# Nanobody edits against a bacterial ribonuclease HI family protein

The target, a bacterial ribonuclease HI family protein: MRKLYLYTDGASLGNPGPAGIGIILKDEEGKVLKQLGEPIGVATNNEAEYQALLRGLEEAIRCGVEHLVWYTDSELLARQWQGKYTVRSPNLRVLFQKARQLASRIPRMEVYHQAREHNHAADRLARKAARRVQSAP

The starting nanobody, numbered sequentially like the target: EVQLVESGGGVVQPGGSLRLSCVASRIIVSRSSMAWYRQTPGNQRDWLATIKSSGRTFYADSVKGRFTVSRDNAKNTVYLQMNSLRPEDTALYYCRDDDRDYWGQGTLVTVSS

Here is the predicted structure of the unmutated complex.
């Protein structure tokens, strides 16, 4: 069973504001299979967090994941994923439904909420990407 | 409070069949990733099968072709049909809501001549 570890973070410089995502995908041995930071235009913090999840799921599926362990520093996303919080915002509901649709292709998936200081690499990628949006002509 | 209640376990001869049921309350099984696991004494729980909210199913290699996961949304129930049972299938079988991390109490299956 191919087990992968996904670290995601979204950053917005204004909420809403210039935004970016950061994604790191590792195998069981800790080898980085994918590392990326991408600008996503203008978004809220929570929208950026969901966009990071969507992109991370796409990359994990491309790598043939069968058991995905997902880490996020967003308590809201983790609790919404777990069904403990309702997704009330129409914009977030669309993103949530897209994420569930992608996750339906993965046999086993788990989420863990962890503190931002333990998600440094993904946070740095997201913030760097958000600053690229802020600097664009 | 979420409750998952498994039933249908028992004693069966090798080659036999059993159907396990998992009745859920306070969640909707069709909106969750529901899964079956089993555990033998002294070992970790082994994943067996998943039915996703979409209805898509996945199986561990050890049970593929012999076990079928399904659900009845009207009864809010998940099933595990187990065919061609072997002595090594003897275990405590658990239903889980993988999204919410809720477990049932387990139902015992014994495969013995």
């Amino acid at each position: 069973m191919r087990k992968l570890y996904l670290y995601t973070d979204g950053a917005s410089l204004g909420n809403p504001g210039p935004a970016g995502i950061g994604i790191i995908l590792k195998d069981e041995e800790g080898k980085v299979l994918k590392q990326l930071g991408e600008p996503i235009g203008v978004a809220t913090n929570n929208e950026a967090e969901y966009q990071a999840l969507l992109r991370g799921l796409e990359e994990a599926i491309r790598c043939g994941v069968e058991h995905l362990v997902w880490y996020t520093d967003s308590e809201l996303l983790a609790r919404q994923w777990q069904g403990k919080y309702t997704v009330r915002s129409p914009n977030l509901r669309v993103l949530f439904q897209k994420a569930r649709q992608l996750a339906s292709r993965i046999p086993r998936m788990e989420v863990y909420h962890q503190a931002r200081e333990h998600n440094h690499a993904a946070d740095r990628l997201a913030r760097k990407a958000a600053r690229r949006v802020q600097s664009a002509p | 409070e979420v409750q998952l209640v498994e039933s249908g376990g028992g004693v069966v001869q090798p080659g036999g069949s059993l159907r396990l049921s998992c009745v859920a309350s306070r969640i909707i099984v069709s909106r969750s990733s529901m899964a079956w696991y089993r555990q033998t004494p002294g070992n970790q729980r082994d994943w067996l099968a998943t039915i996703k909210s979409s209805g898509r199913t996945f199986y561990a290699d050890s049970v593929k072709g012999r076990f079928t996961v399904s659900r009845d949304n009207a009864k809010n129930t998940v099933y595990l049909q187990m065919n061609s049972l072997r002595p090594e299938d003897t275990a405590l079988y658990y239903c889980r809501d993988d999204d919410r991390d809720y477990w049932g109490q387990g139902t015992l299956v014994t495969v013995s001549s």

All structures and changes in binding described here came from computation, and none was measured.

## The three CDRs and the face around the target's helices

The first mutant combined S to N at position 32 with R to Q at position 96, and was predicted to impair binding severely relative to the starting design, the initial baseline. S32, in CDR1, had only grazed the target's R100, while R96, in CDR3, had sat near the like charge of the target's R108. Removing that charge might have seemed helpful, but the mutant could not be placed reliably on the target. Neither edit could be blamed individually.

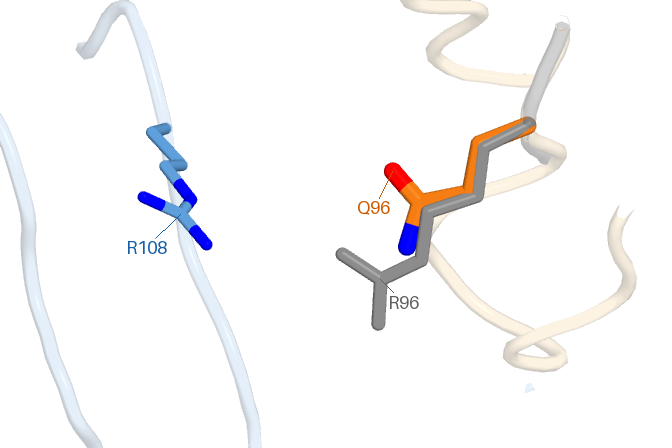
R to Q at position 96 near the target's R108, overlaid on the earlier pose, with the old side chain gray, the new one orange and target residues blue. The close-ups each come from a single predicted structure, whose polar contacts are dashed; the text counts only contacts that most of the models share.

K to L at position 52, in CDR2, was predicted to destabilize the complex greatly. The lysine had hydrogen-bonded to the backbone of the target's A103 and I106 and rested against S104. Backbone carbonyls near the end of a helix are good partners for a lysine's amino group. Leucine has no side-chain donor, which probably explained why no dependable binding mode remained.

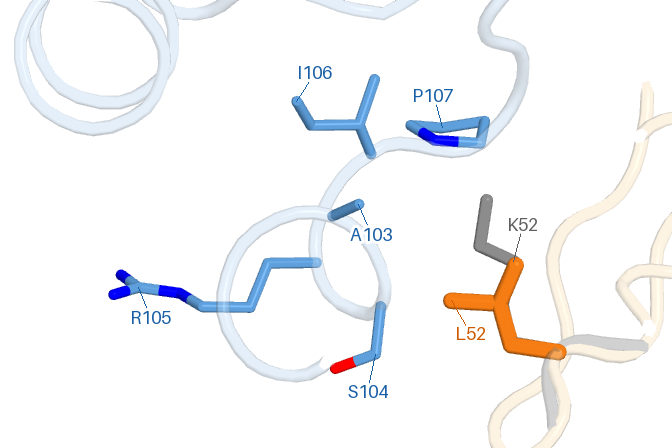
K to L at position 52, overlaid on the earlier pose beside target residues A103 to P107.

With R to Y at position 96 and D to T at position 99, the modelled interface deteriorated sharply. These CDR3 edits removed both the possible repulsion from the target's R108 and the salt bridge between the binder's D99 and the target's R100. The mutant's placement was too uncertain to show any replacement contacts, and the effects of the two edits could not be separated.

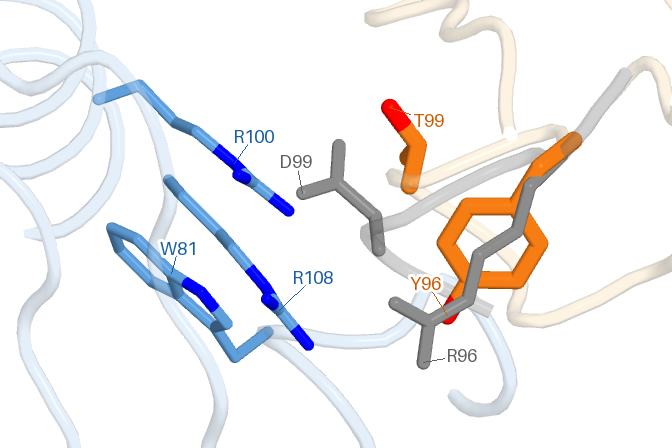
D to T at position 99 and R to Y at position 96, with the target's W81, R100 and R108.

R to L at position 100, in CDR3, was expected to hurt considerably. The binder's arginine had lain against the target's Q82, and with leucine the complex had no well-defined arrangement. That contact alone did not account for so large an effect.

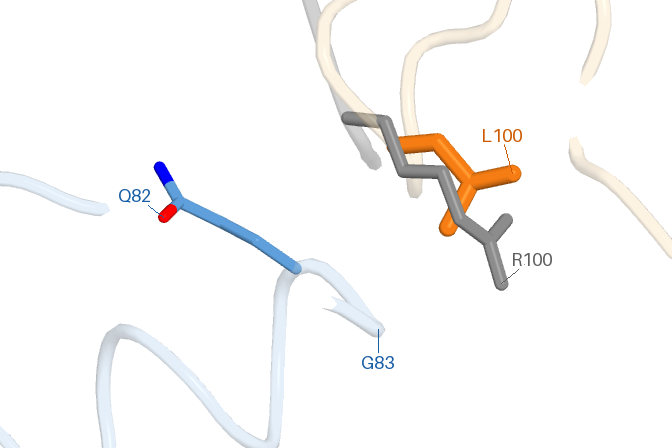
R to L at position 100, with the target's Q82 and G83.

The next mutant paired R to F at position 31 with D to Y at position 99, and was predicted to improve binding. In CDR1, R31 had just brushed the target's R100, whereas F31 hydrogen-bonded to it through the binder's backbone. In CDR3, Y99 gave up the aspartate's salt bridge and instead packed against the target's W81 and R100.

Aromatic rings can cover both a tryptophan and the flat, extended side chain of an arginine, so the new packing may have outweighed the lost charge pair. The predicted gain belonged to the edits together, and both were carried into the new baseline.

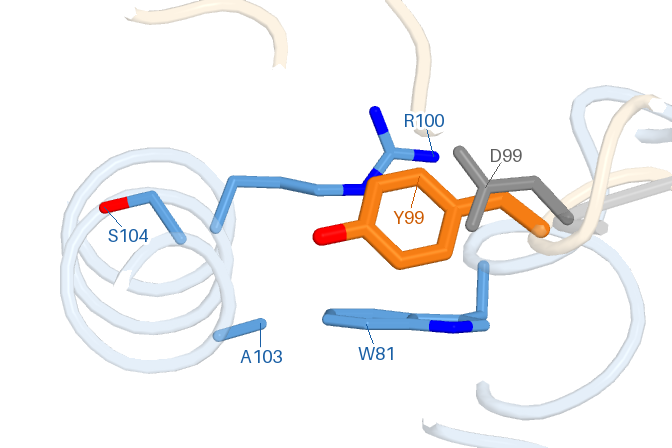
D to Y at position 99, with the target's W81, R100, A103 and S104.

## The target's strand and the neighbouring S104

R to L at position 96 was predicted to be strongly deleterious. In this baseline the arginine made only marginal contact with the target's E110, yet its replacement left no credible pose. This edit isolated a position that had twice been changed alongside another, each time with a similar result. Arginine might have supplied a useful attraction to E110 or supported the shape of CDR3, but its faint contact established neither explanation.

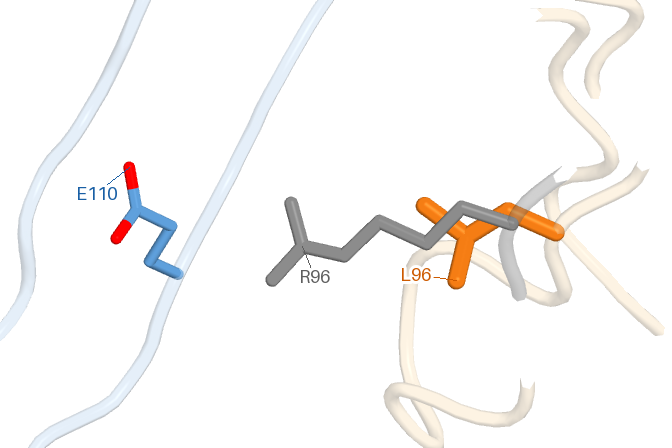
R to L at position 96, with the target's E110.

S to P at position 54, in CDR2, was predicted to be roughly neutral. The serine had scarcely reached the target's S104, and proline had no consistent contact with the target. Meanwhile, the binder's R56 gained hydrogen bonds to S104, including to its backbone. Proline restricts a loop's conformation and may have repositioned R56, but the new bonds brought no net predicted benefit, so the baseline kept S54.

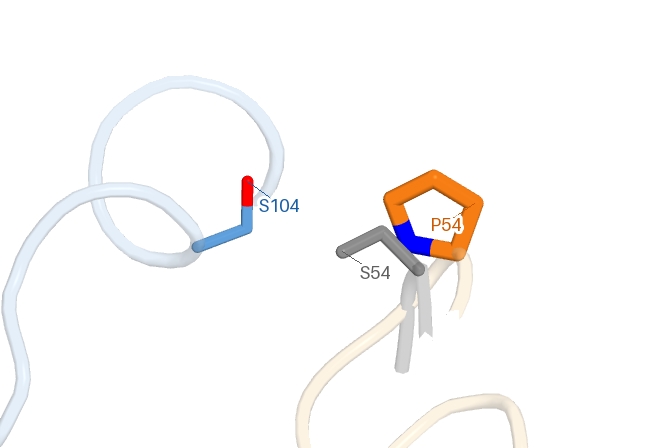
S to P at position 54, with the target's S104.

D to N at position 98, in CDR3, was predicted to impair binding heavily. The aspartate had only skimmed M109 on the target's strand. Asparagine is nearly the same size but uncharged, and with it the nanobody could not be positioned with confidence. The contact did not explain this, although the carboxylate might have helped organize the loop or offset nearby positive charge.

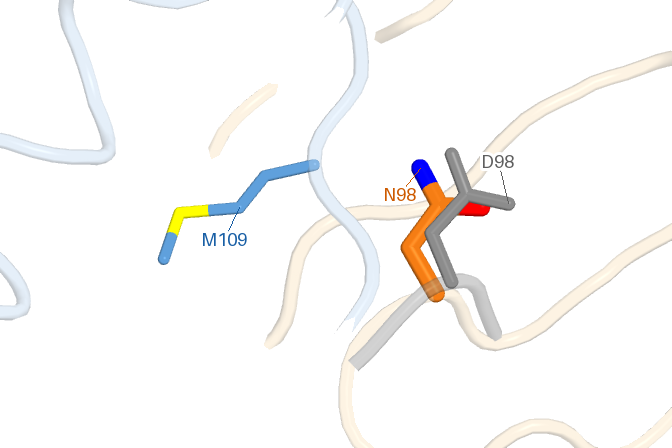
D to N at position 98, overlaid on the earlier pose beside the target's M109.

## The target's Q82 region and the flanking contacts

With R to Y at position 100, the modelled interface improved greatly. The arginine had packed against the target's Q82, and the tyrosine covered both Q82 and K84. Elsewhere in CDR3, R96 formed a salt bridge with the target's E110, and Y99 began to pack against M109. The benefit may therefore have come from the whole loop settling into a better position. Y100 entered the baseline.

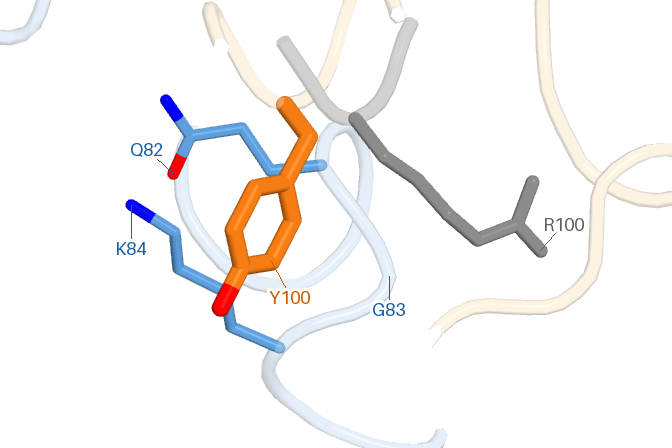
R to Y at position 100, with the target's Q82, G83 and K84.

Combining F to E at position 31 with D to L at position 98 was expected to hurt badly. F31 had packed against the target's F96 while keeping its backbone hydrogen bond to the target's R100, and D98 had lightly touched M109 and E110. No reliable pose emerged. Glutamate would be a poor partner for an aromatic ring, but position 98 had already proved sensitive, so either edit could have been responsible.

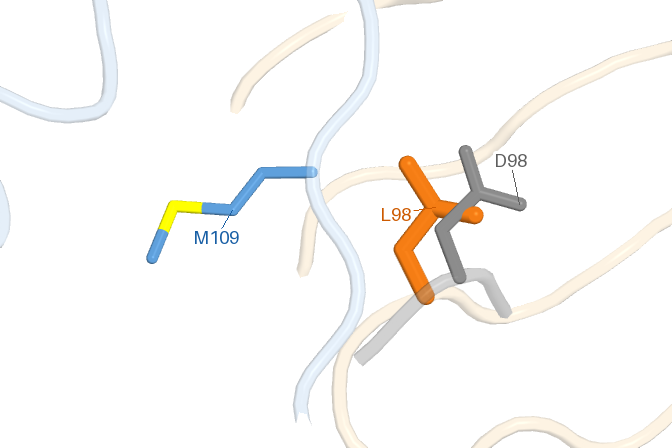
D to L at position 98, overlaid on the earlier pose beside the target's M109.

K to I at position 52 was predicted to destabilize the complex severely. The lysine had still been bonded to the backbone of the target's A103 and I106 and packed against S104. Like leucine, isoleucine offered no side-chain donor and gave no trustworthy placement. Seen in two different baselines, this result suggested that hydrophobic bulk could not replace those hydrogen bonds.

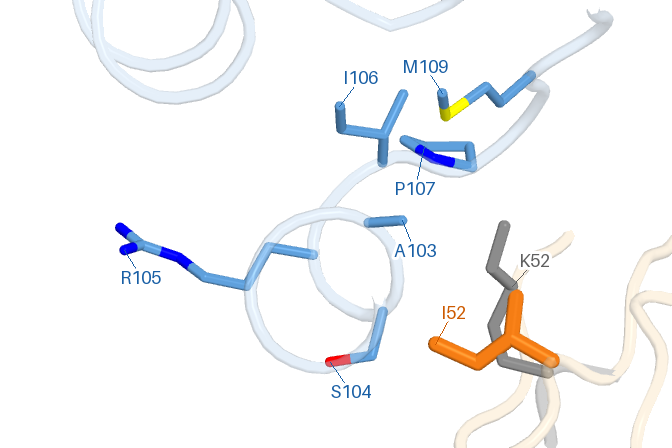
K to I at position 52, overlaid on the earlier pose with target residues A103 to P107 and M109.

## CDR3 against the target's W81, Q82 and M109

Y to V at position 100 was predicted to be beneficial. Valine kept the packing against the target's Q82 but lost the tyrosine's contact with K84. The neighbouring Y99 left the target's R100, packed against Q82 and hydrogen-bonded to it through the binder's backbone. This mutant became the baseline.

The smaller side chain may have let CDR3 lie closer to Q82. No simple rule of size or hydrophobicity fitted position 100, however, because leucine had fared so poorly. It had been tried before F31 and Y99 were present, so the surroundings might have mattered. Tyrosine and valine also both branch near the backbone or carry a rigid ring, whereas leucine does neither, but the contacts could not show whether shape was the cause.

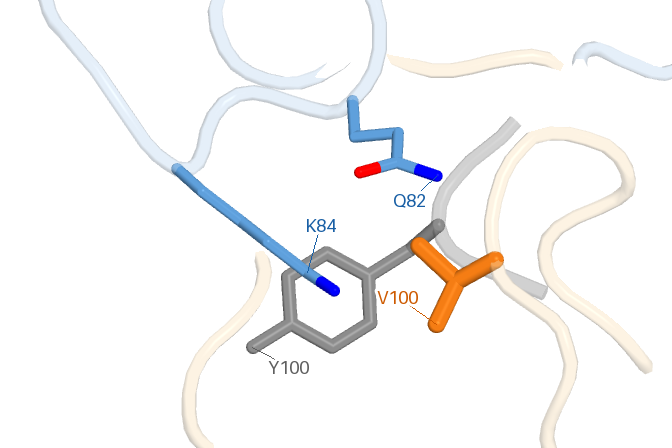
Y to V at position 100, with the target's Q82 and K84.

A mutant with D to R at position 98 and Y to R at position 99 was predicted to be highly deleterious. D98 had made only glancing contacts with the target's R108, M109 and E110. Y99 had packed against W81, Q82 and M109, in addition to its backbone bond to Q82. The edits removed that ring and added positive charge near an arginine-rich surface. Either change might have accounted for the lack of a clear binding mode.

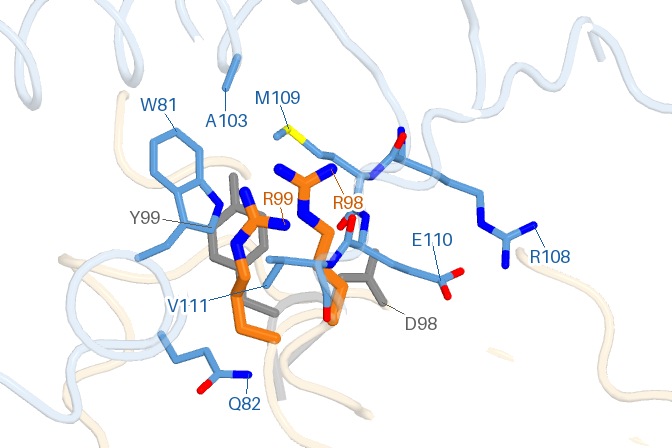
D to R at position 98 and Y to R at position 99, overlaid on the earlier pose with target residues including W81, Q82, R108, M109 and E110.

With Y to D at position 99, the modelled interface deteriorated drastically. The short, charged aspartate could hardly reproduce the ring's packing against the target's W81, Q82 and M109, and the pose became uncertain. Aspartate had formed a salt bridge from this position in the starting design, but positions 31 and 100 had since changed. The interface had apparently come to depend on the tyrosine.

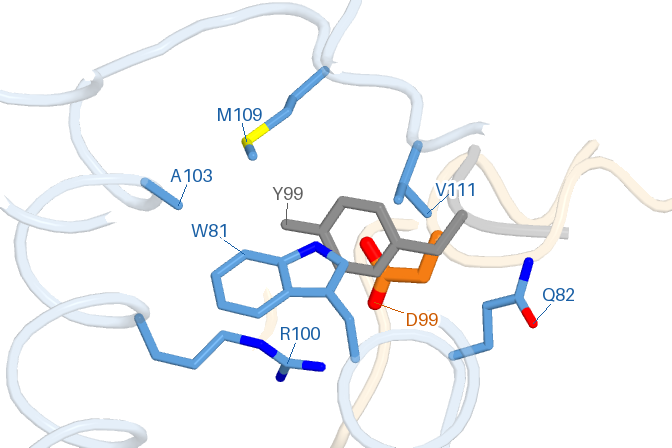
Y to D at position 99, overlaid on the earlier pose with target residues including W81, Q82, R100 and M109.

Y to R at position 99, on its own, was expected to hurt greatly. It again removed the ring from the target's W81, Q82 and M109, and no convincing pose was found. This edit was thus sufficient for a large predicted loss without any change at position 98. Since both charges fared badly in this baseline, the likely requirement was aromatic packing.

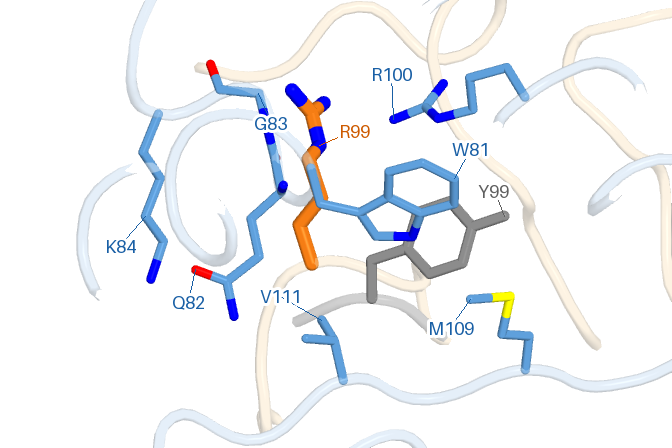
Y to R at position 99, overlaid on the earlier pose with target residues including W81, Q82, R100 and M109.

## The interface as a whole

The best design differed from the start by R to F at position 31, D to Y at position 99 and R to V at position 100. It was predicted to bind far better, with a confidently modelled interface.

Its sequence: EVQLVESGGGVVQPGGSLRLSCVASRIIVSFSSMAWYRQTPGNQRDWLATIKSSGRTFYADSVKGRFTVSRDNAKNTVYLQMNSLRPEDTALYYCRDDYVDYWGQGTLVTVSS

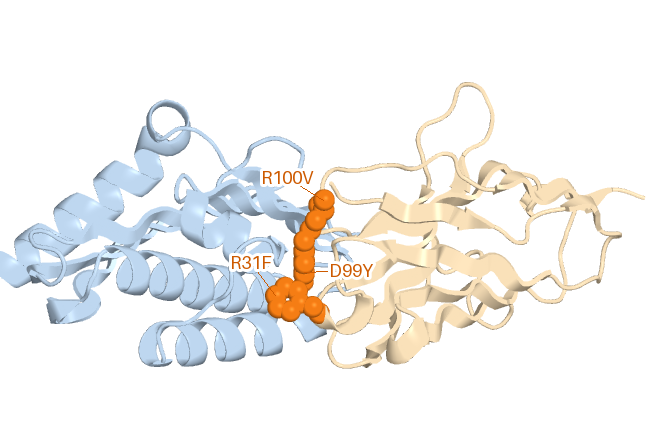
The final complex, with the target pale blue, the binder pale orange and the side chains that differ from the start as orange spheres.

The predictions favored aromatic residues against the target's helices. The binder's Y99 covered W81 and Q82 and reached M109 on the strand. F31 lay against the target's G83, F96 and R100, although its contribution was never isolated. At position 100, compact valine against Q82 did best, followed by tyrosine.

They also favored keeping the binder's polar anchors: K52 as a donor to the backbone of A103 and I106, and R96 as a partner for E110. D98 was worth retaining despite its sparse contacts. Around these, the binder's Y37, W47, T50 and F58 engaged the target's R105 to R108 stretch, with W47 also reaching M1, but none of them was tested by an edit.

The edits to avoid, by these predictions, were aliphatic replacements for K52, loss of R96 or D98, and a charged residue in place of Y99. Leucine at position 100 also warranted caution, though it was tried only in the starting design.